The target was a TetR family transcriptional regulator from Pseudomonadota, possibly a single domain of it.

Target sequence: MVKNRTRKEETRRNMLDAASRGFRENGFAGVGVDGIAKAANATSGAFYAHFGSKDGAFRAALDLGLDEVIDGVPRFQRDYGDGWTDAFIEYYLGRAHRDDLACGCAMTSLSPEMTRADAQTRALYDRKMQTIATLIAKGLPQFGTQQQRAKAWAFLGILIGGLTMARALSDDSAIDDVSVAIKAAAAGLLKA

Starting binder: SISSSRLRELMLKALRKFEKAMKKALDDDDDDDDSRRRRDRLLGRNSFYARQYRYFLEYLKEQ

Co-folded model of the target and the binder:
Amino acid sequence: MVKNRTRKEETRRNMLDAASRGFRENGFAGVGVDGIAKAANATSGAFYAHFGSKDGAFRAALDLGLDEVIDGVPRFQRDYGDGWTDAFIEYYLGRAHRDDLACGCAMTSLSPEMTRADAQTRALYDRKMQTIATLIAKGLPQFGTQQQRAKAWAFLGILIGGLTMARALSDDSAIDDVSVAIKAAAAGLLKA
Amino acid sequence: SISSSRLRELMLKALRKFEKAMKKALDDDDDDDDSRRRRDRLLGRNSFYARQYRYFLEYLKEQ
Repeated sequence: MVKNRTRKEETRRNMLDAASRGFRENGFAGVGVDGIAKAANATSGAFYAHFGSKDGAFRAALDLGLDEVIDGVPRFQRDYGDGWTDAFIEYYLGRAHRDDLACGCAMTSLSPEMTRADAQTRALYDRKMQTIATLIAKGLPQFGTQQQRAKAWAFLGILIGGLTMARALSDDSAIDDVSVAIKAAAAGLLKA
Repeated sequence: SISSSRLRELMLKALRKFEKAMKKALDDDDDDDDSRRRRDRLLGRNSFYARQYRYFLEYLKEQ
């Protein structure tokens, strides 16, 4: 019984990891339940037992991915202090993240799916993104409280938009131009 | 906004902190499933901390 629980937990986690990579890399529509289950050495029956539906797995992957950001923002603030936004800009807009479709940040890869998502998934996205914006705002003491929130949303928009464009472009010169410009814009936004 | 030199210093400190945590995880003599899973969560590709480590290693190579 305890061993069966441990194997169930491992199977669920493997499927969640496979779903997370699949949704990030291929979008919601580009991922099949059979493919997720196969990647985790599980059956489609096990998938439905754990997640209920493809939408259920998507919500779980979204929840996991946005919780990574909720955990990560305070870590950047602790580890880098007054330099945390400079570190976060390089983390978010660097070549390594640009090339990492499968394991990159859920904010960039999953936000575009929300316009086609069900109400429950959109509600989850709303709550998590507002939490992330609040955590970012708390790290901007150079601004008043209302300015902090506006700056946090703009910062998120610049990072997400910049990474999206840098990934979409295929001309290396254009990619470099976008990267330089967007990093400068993000940094400039946060000057007092 | 901090200097490039200060940012590099902070990145190296963060990378050393992660490497120390990784060494601790690897020095565990137990190779049972729970120990392996714990190390995978801390050090796997999906870990936020492991992602930051990989990305900053690439950043520092480009400097």

All structures and outcomes here were computed with a structure prediction model, and none was measured in an assay.

## Round 1

The replacements I2H/R51S/E58I ranked far below the starting design, which remained the baseline. In binder helix 3, R51 had formed a salt bridge with target E68 and hydrogen bonds to target Y91 and the C103 backbone, all of which the short serine lost. Near the binder's N-terminus, H2 no longer held target G83 or D86, whereas I58 still lay against target A96. Either loss could have contributed.

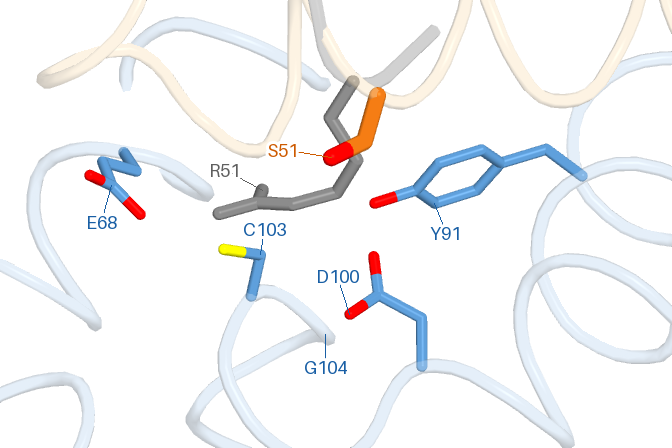
R51S near target E68, Y91, D100, C103 and G104, with the old side chain gray, the new one orange and target residues blue. Each close-up shows one of several predicted models, with close polar atoms joined by dashes; some don't hold up in repeat predictions, and the text doesn't count them.

## Round 2

M11F/Y55L/E62Q ranked far worse, and the model could not place the binder reliably. Binder Y55 had rested against target Y91, A96 and H97 and hydrogen-bonded to D100, a bond leucine cannot make. Glutamine at 62 removed the charge paired with target R95, and phenylalanine at 11 put a rigid ring where methionine had met target E90. Their effects could not be separated.

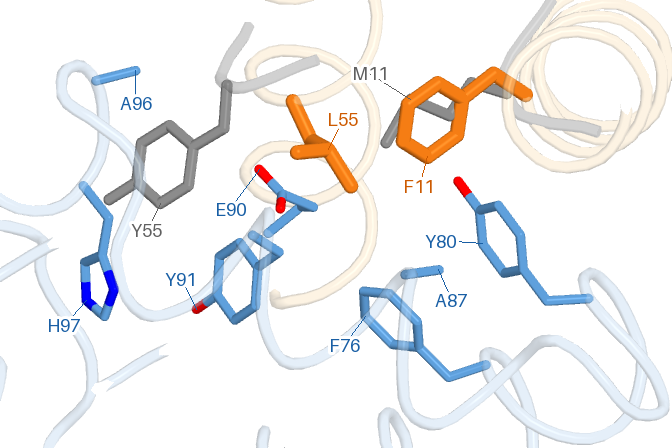
Y55L and M11F with target F76, Y80, A87, E90, Y91, A96 and H97.

## Round 3

R51E alone was predicted to be harmful. The charge reversal removed the binder's links to target E68, Y91 and C103 and placed a carboxylate near target D100. Lost bonds and repulsion probably outweighed a new salt bridge between binder D40 and target R13.

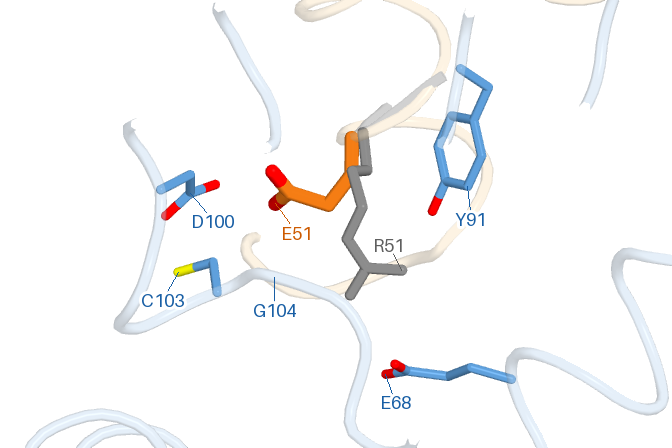
R51E with target E68, Y91, D100, C103 and G104.

## Round 4

With I2S/L10V/F56Y, the binder was much less likely to bind, by the model, and had no dependable placement. Binder F56, in helix 3, had sat among target F76, Y80, A87 and Y91, where an added hydroxyl might be hard to accommodate. The other replacements shortened the nonpolar side chains that had reached target G83 and D86 (position 2) and Y80 (position 10).

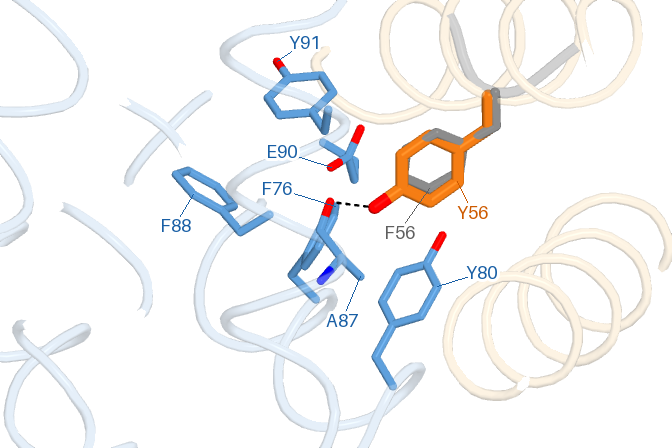
F56Y with target F76, Y80, A87, F88, E90 and Y91.

## Round 5

I2V/K17E/N46S left the ranking about level and was not adopted. Binder V2 kept isoleucine's contacts, including the backbone hydrogen bond to target D86, and also touched D82. E17 gave up the salt bridge to target D79, and the loop residue N46 had only grazed the target. The D79 pairing thus seemed dispensable in this combination.

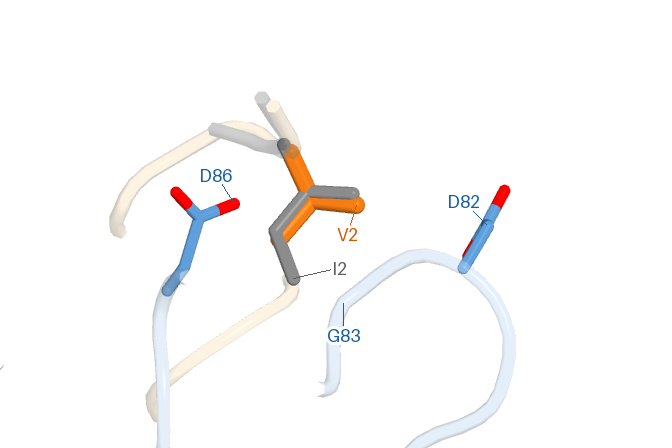
I2V with target D82, G83 and D86.

## Round 6

L12K/G44R/Q52E ranked higher and became the baseline. In binder helix 3, E52 retained glutamine's hydrogen bond to target Y80 and its contact with F76 and Y91, while its negative charge added a salt bridge to target R75. Binder R44 reached from a loop to pair with target D17, although it also approached the like-charged R13. Position 12 had no lasting contact before or after. Elsewhere, binder R6 and D40 paired with target D82 and R13, respectively. The added charge pairs plausibly explained the gain, but no replacement was tested alone.

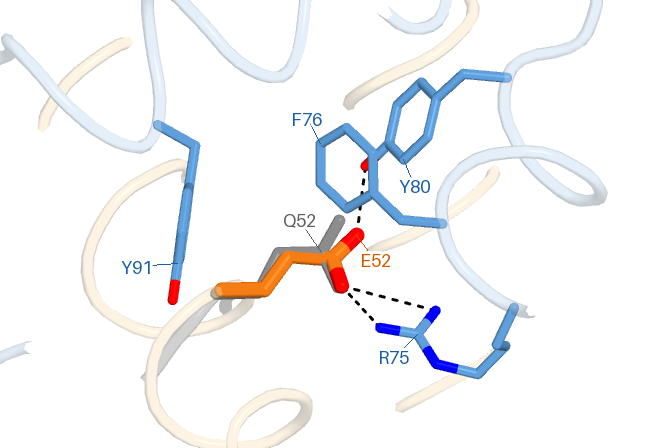
Q52E with target R75, F76, Y80 and Y91.

## Round 7

R6F/L7A/S47A was predicted to bind much more weakly, with no reliable binding geometry. In binder helix 1, phenylalanine could not keep R6's salt bridge to target D82, and alanine lacked the bulk with which L7 had covered target D86 and A87. Binder S47 had only brushed target E68, so the helix 1 changes seemed the likelier cause.

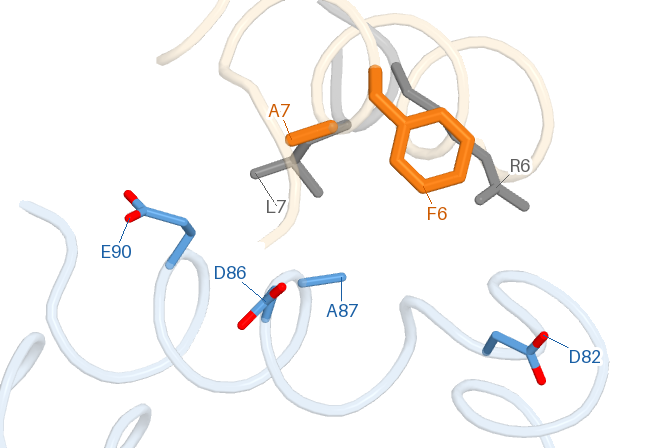
L7A and R6F with target D82, D86, A87 and E90.

## Round 8

The ranking fell sharply with R37K/N46G/E52D. Binder D52 still paired with target R75 but, being a methylene shorter, lost F76 and the hydrogen bond to Y80. Nearby, binder F48 came away from target F76, F88 and Y91. G46 lost asparagine's contact with target C103, while position 37 had no persistent contact in either form. This suggested that position 52 needed reach as well as charge.

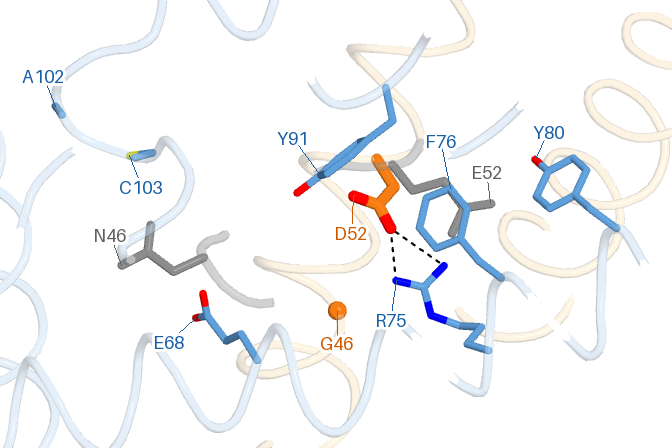
E52D and N46G with target E68, R75, F76, Y80, Y91, A102 and C103.

## Round 9

D40T/R54H/E62L ranked far lower. Each replacement removed a salt bridge: binder D40 with target R13, binder R54 with target D100, and binder E62 with target R95. None of the new side chains made a lasting contact, so the combined loss of charge pairing was a likely explanation.

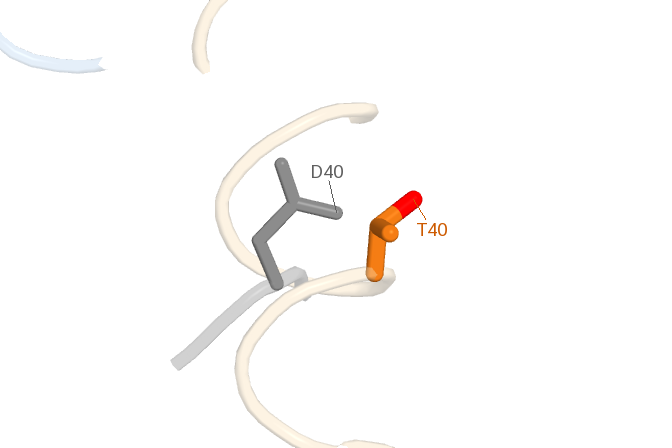
D40T, with the old binder laid onto the new pose and no target residue close enough to draw.

## Round 10

I2V/R45P/F48M was predicted to bind more tightly and was carried forward. In binder helix 3, M48 kept phenylalanine's contacts with target E68, G72, F76, F88 and Y91, and added V69 and a backbone hydrogen bond to E68. A flexible side chain may have fitted this largely nonpolar patch better than a ring. Binder V2 again reached target D82. P45 gave up arginine's contact with target C103, which binder R51 now lay against, and binder R44 gained a salt bridge to target E68. The benefit could not be assigned to one replacement.

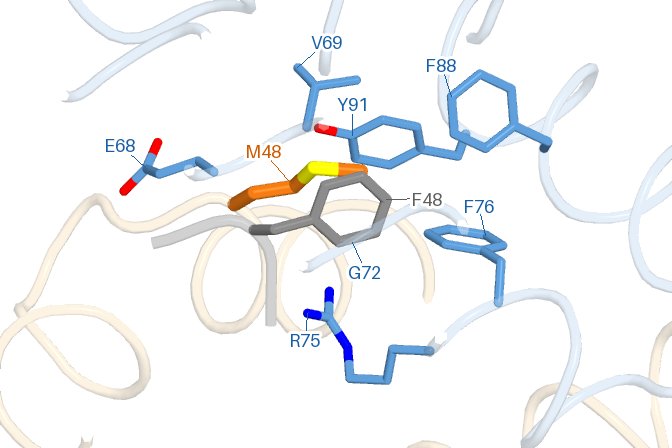
F48M with target E68, V69, G72, R75, F76, F88 and Y91.

## Round 11

M11W/S47R/F56Y was predicted to be very harmful, leaving the binder's position uncertain. Tryptophan added bulk where binder M11 had met target E90, and arginine enlarged a loop residue that had scarcely reached target E68. As in round 4, tyrosine brought a hydroxyl to the target's aromatic patch, though again alongside other changes.

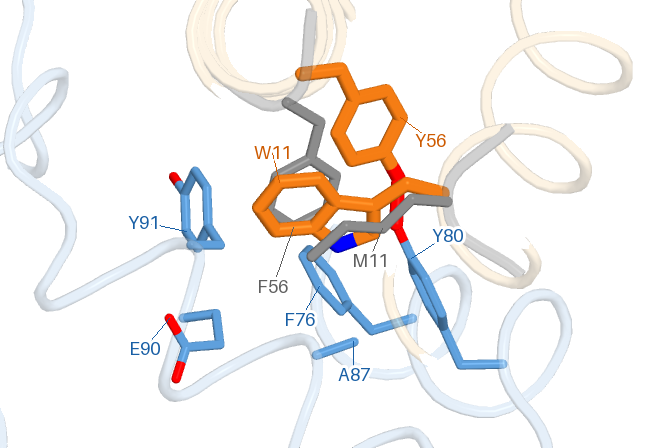
F56Y and M11W with target F76, Y80, A87, E90 and Y91.

## Round 12

R41Y/R44D/R51N ranked about the same as the baseline, which was retained. Binder Y41 lost the salt bridge to target D71, and D44 exchanged those to target D17 and E68 for an unfavorable approach to D17. Binder N51 lost target E68 and Y91 but, unlike serine or glutamate, kept the hydrogen bond to the C103 backbone. That bond may have mattered more than the positive charge, although the contacts did not explain why these losses cost so little.

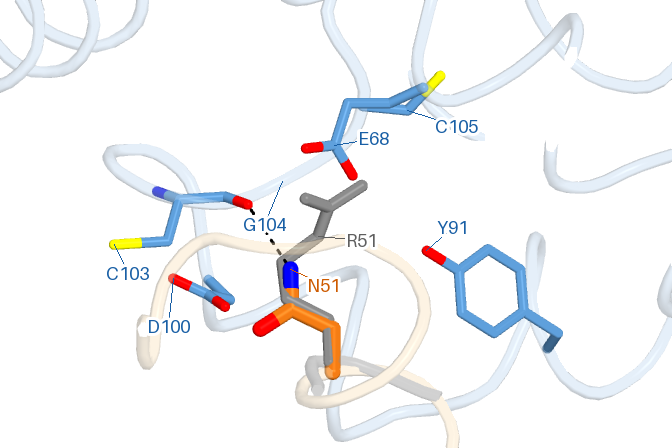
R51N with target E68, Y91, D100, C103, G104 and C105.

## Round 13

R44I/M48F/E58Y ranked worse. Restoring phenylalanine at binder position 48 removed the contact with target V69 and the backbone hydrogen bond to E68, consistent with a preference for methionine. Binder I44 lost the pairings with target D17 and E68, though similar losses had been tolerated in round 12. Binder Y58 lay against target R95 and A96, but neither it nor binder E62 now formed a salt bridge with R95, which may also have contributed.

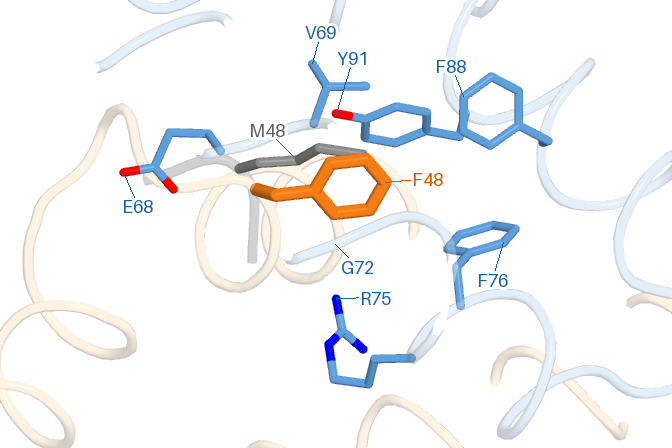
M48F with target E68, V69, G72, R75, F76, F88 and Y91.

## Round 14

The single replacement M22K was predicted to be helpful and entered the baseline. Neither side chain at this position in binder helix 1 made lasting contact with the target, so the contacts did not explain the gain.

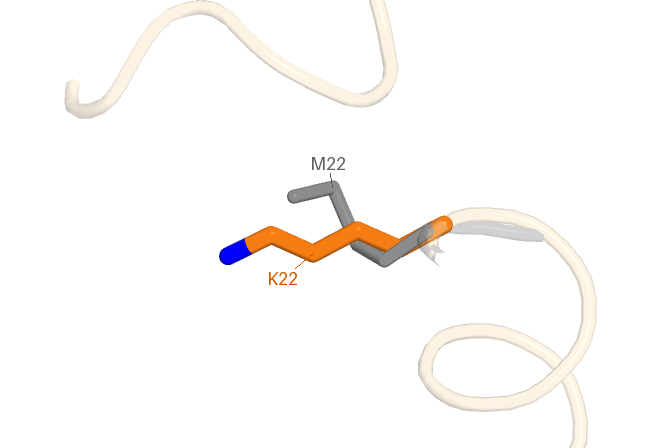
M22K, with no target residue close enough to draw.

## Round 15

R44I/R51H/F56Y ranked far worse and gave no trustworthy arrangement of the complex. Binder R44 had lain against target R13, and the shorter histidine at 51 may have been unable to reproduce arginine's bonds to target E68, Y91 and C103. Every design carrying F56Y had lost its placement, which implicated the hydroxyl without isolating it.

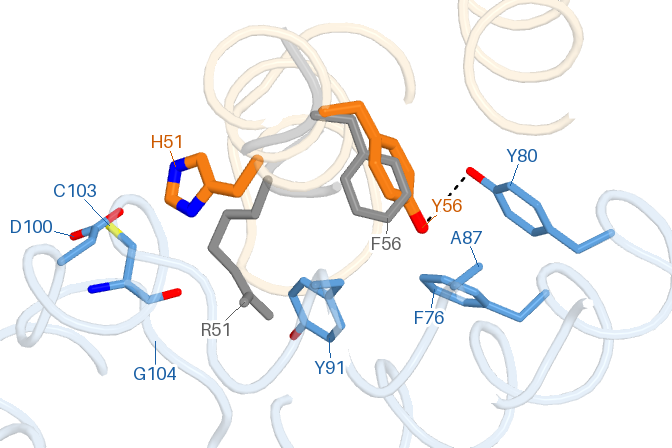
R51H and F56Y with target F76, Y80, A87, Y91, D100, C103 and G104.

## Final design and target preferences

The best design came from round 14 and carried I2V/L12K/M22K/G44R/R45P/F48M/Q52E. It ranked far above the start, and its interface was predicted with confidence.

Final binder: SVSSSRLRELMKKALRKFEKAKKKALDDDDDDDDSRRRRDRLLRPNSMYAREYRYFLEYLKEQ

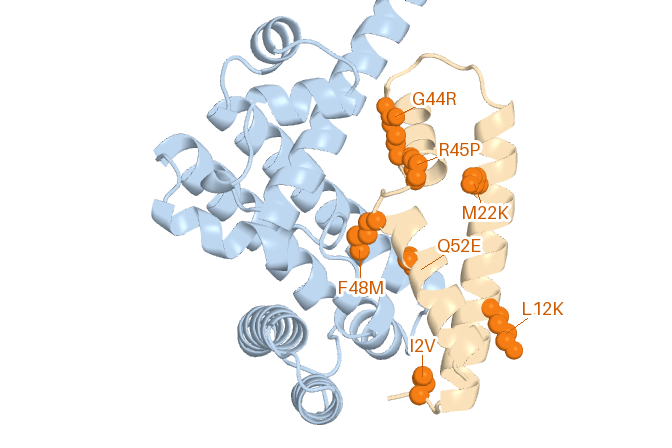
The final complex, with the target pale blue, the binder pale orange and the side chains that differ from the start as orange spheres.

The predictions favored a binder whose helix 3 covered the target's aromatic patch of F76, Y80 and Y91. The preferred binder side chains were a flexible methionine at 48, a phenylalanine at 56, and a glutamate at 52 long enough to reach both target R75 and Y80. Binder position 51 appeared to need a hydrogen-bond donor that reached the target C103 backbone, and the retained Y55 combined ring contact with a hydrogen bond to target D100.

Around this core, the better-ranked designs kept nonpolar binder residues at 2, 7, 10 and 11 against target Y80, G83, D86, A87 and E90, with acidic residues at binder positions 40 and 62 facing target R13 and R95. Lysine was favored over methionine at binder position 22, for no evident interface reason.

The predictions argued most directly against glutamate at binder position 51. On evidence from combined replacements, they also disfavored tyrosine at 56, aspartate at 52, smaller side chains at 7 and 10, aromatic ones at 11, and the joint removal of the charges at 40, 54 and 62.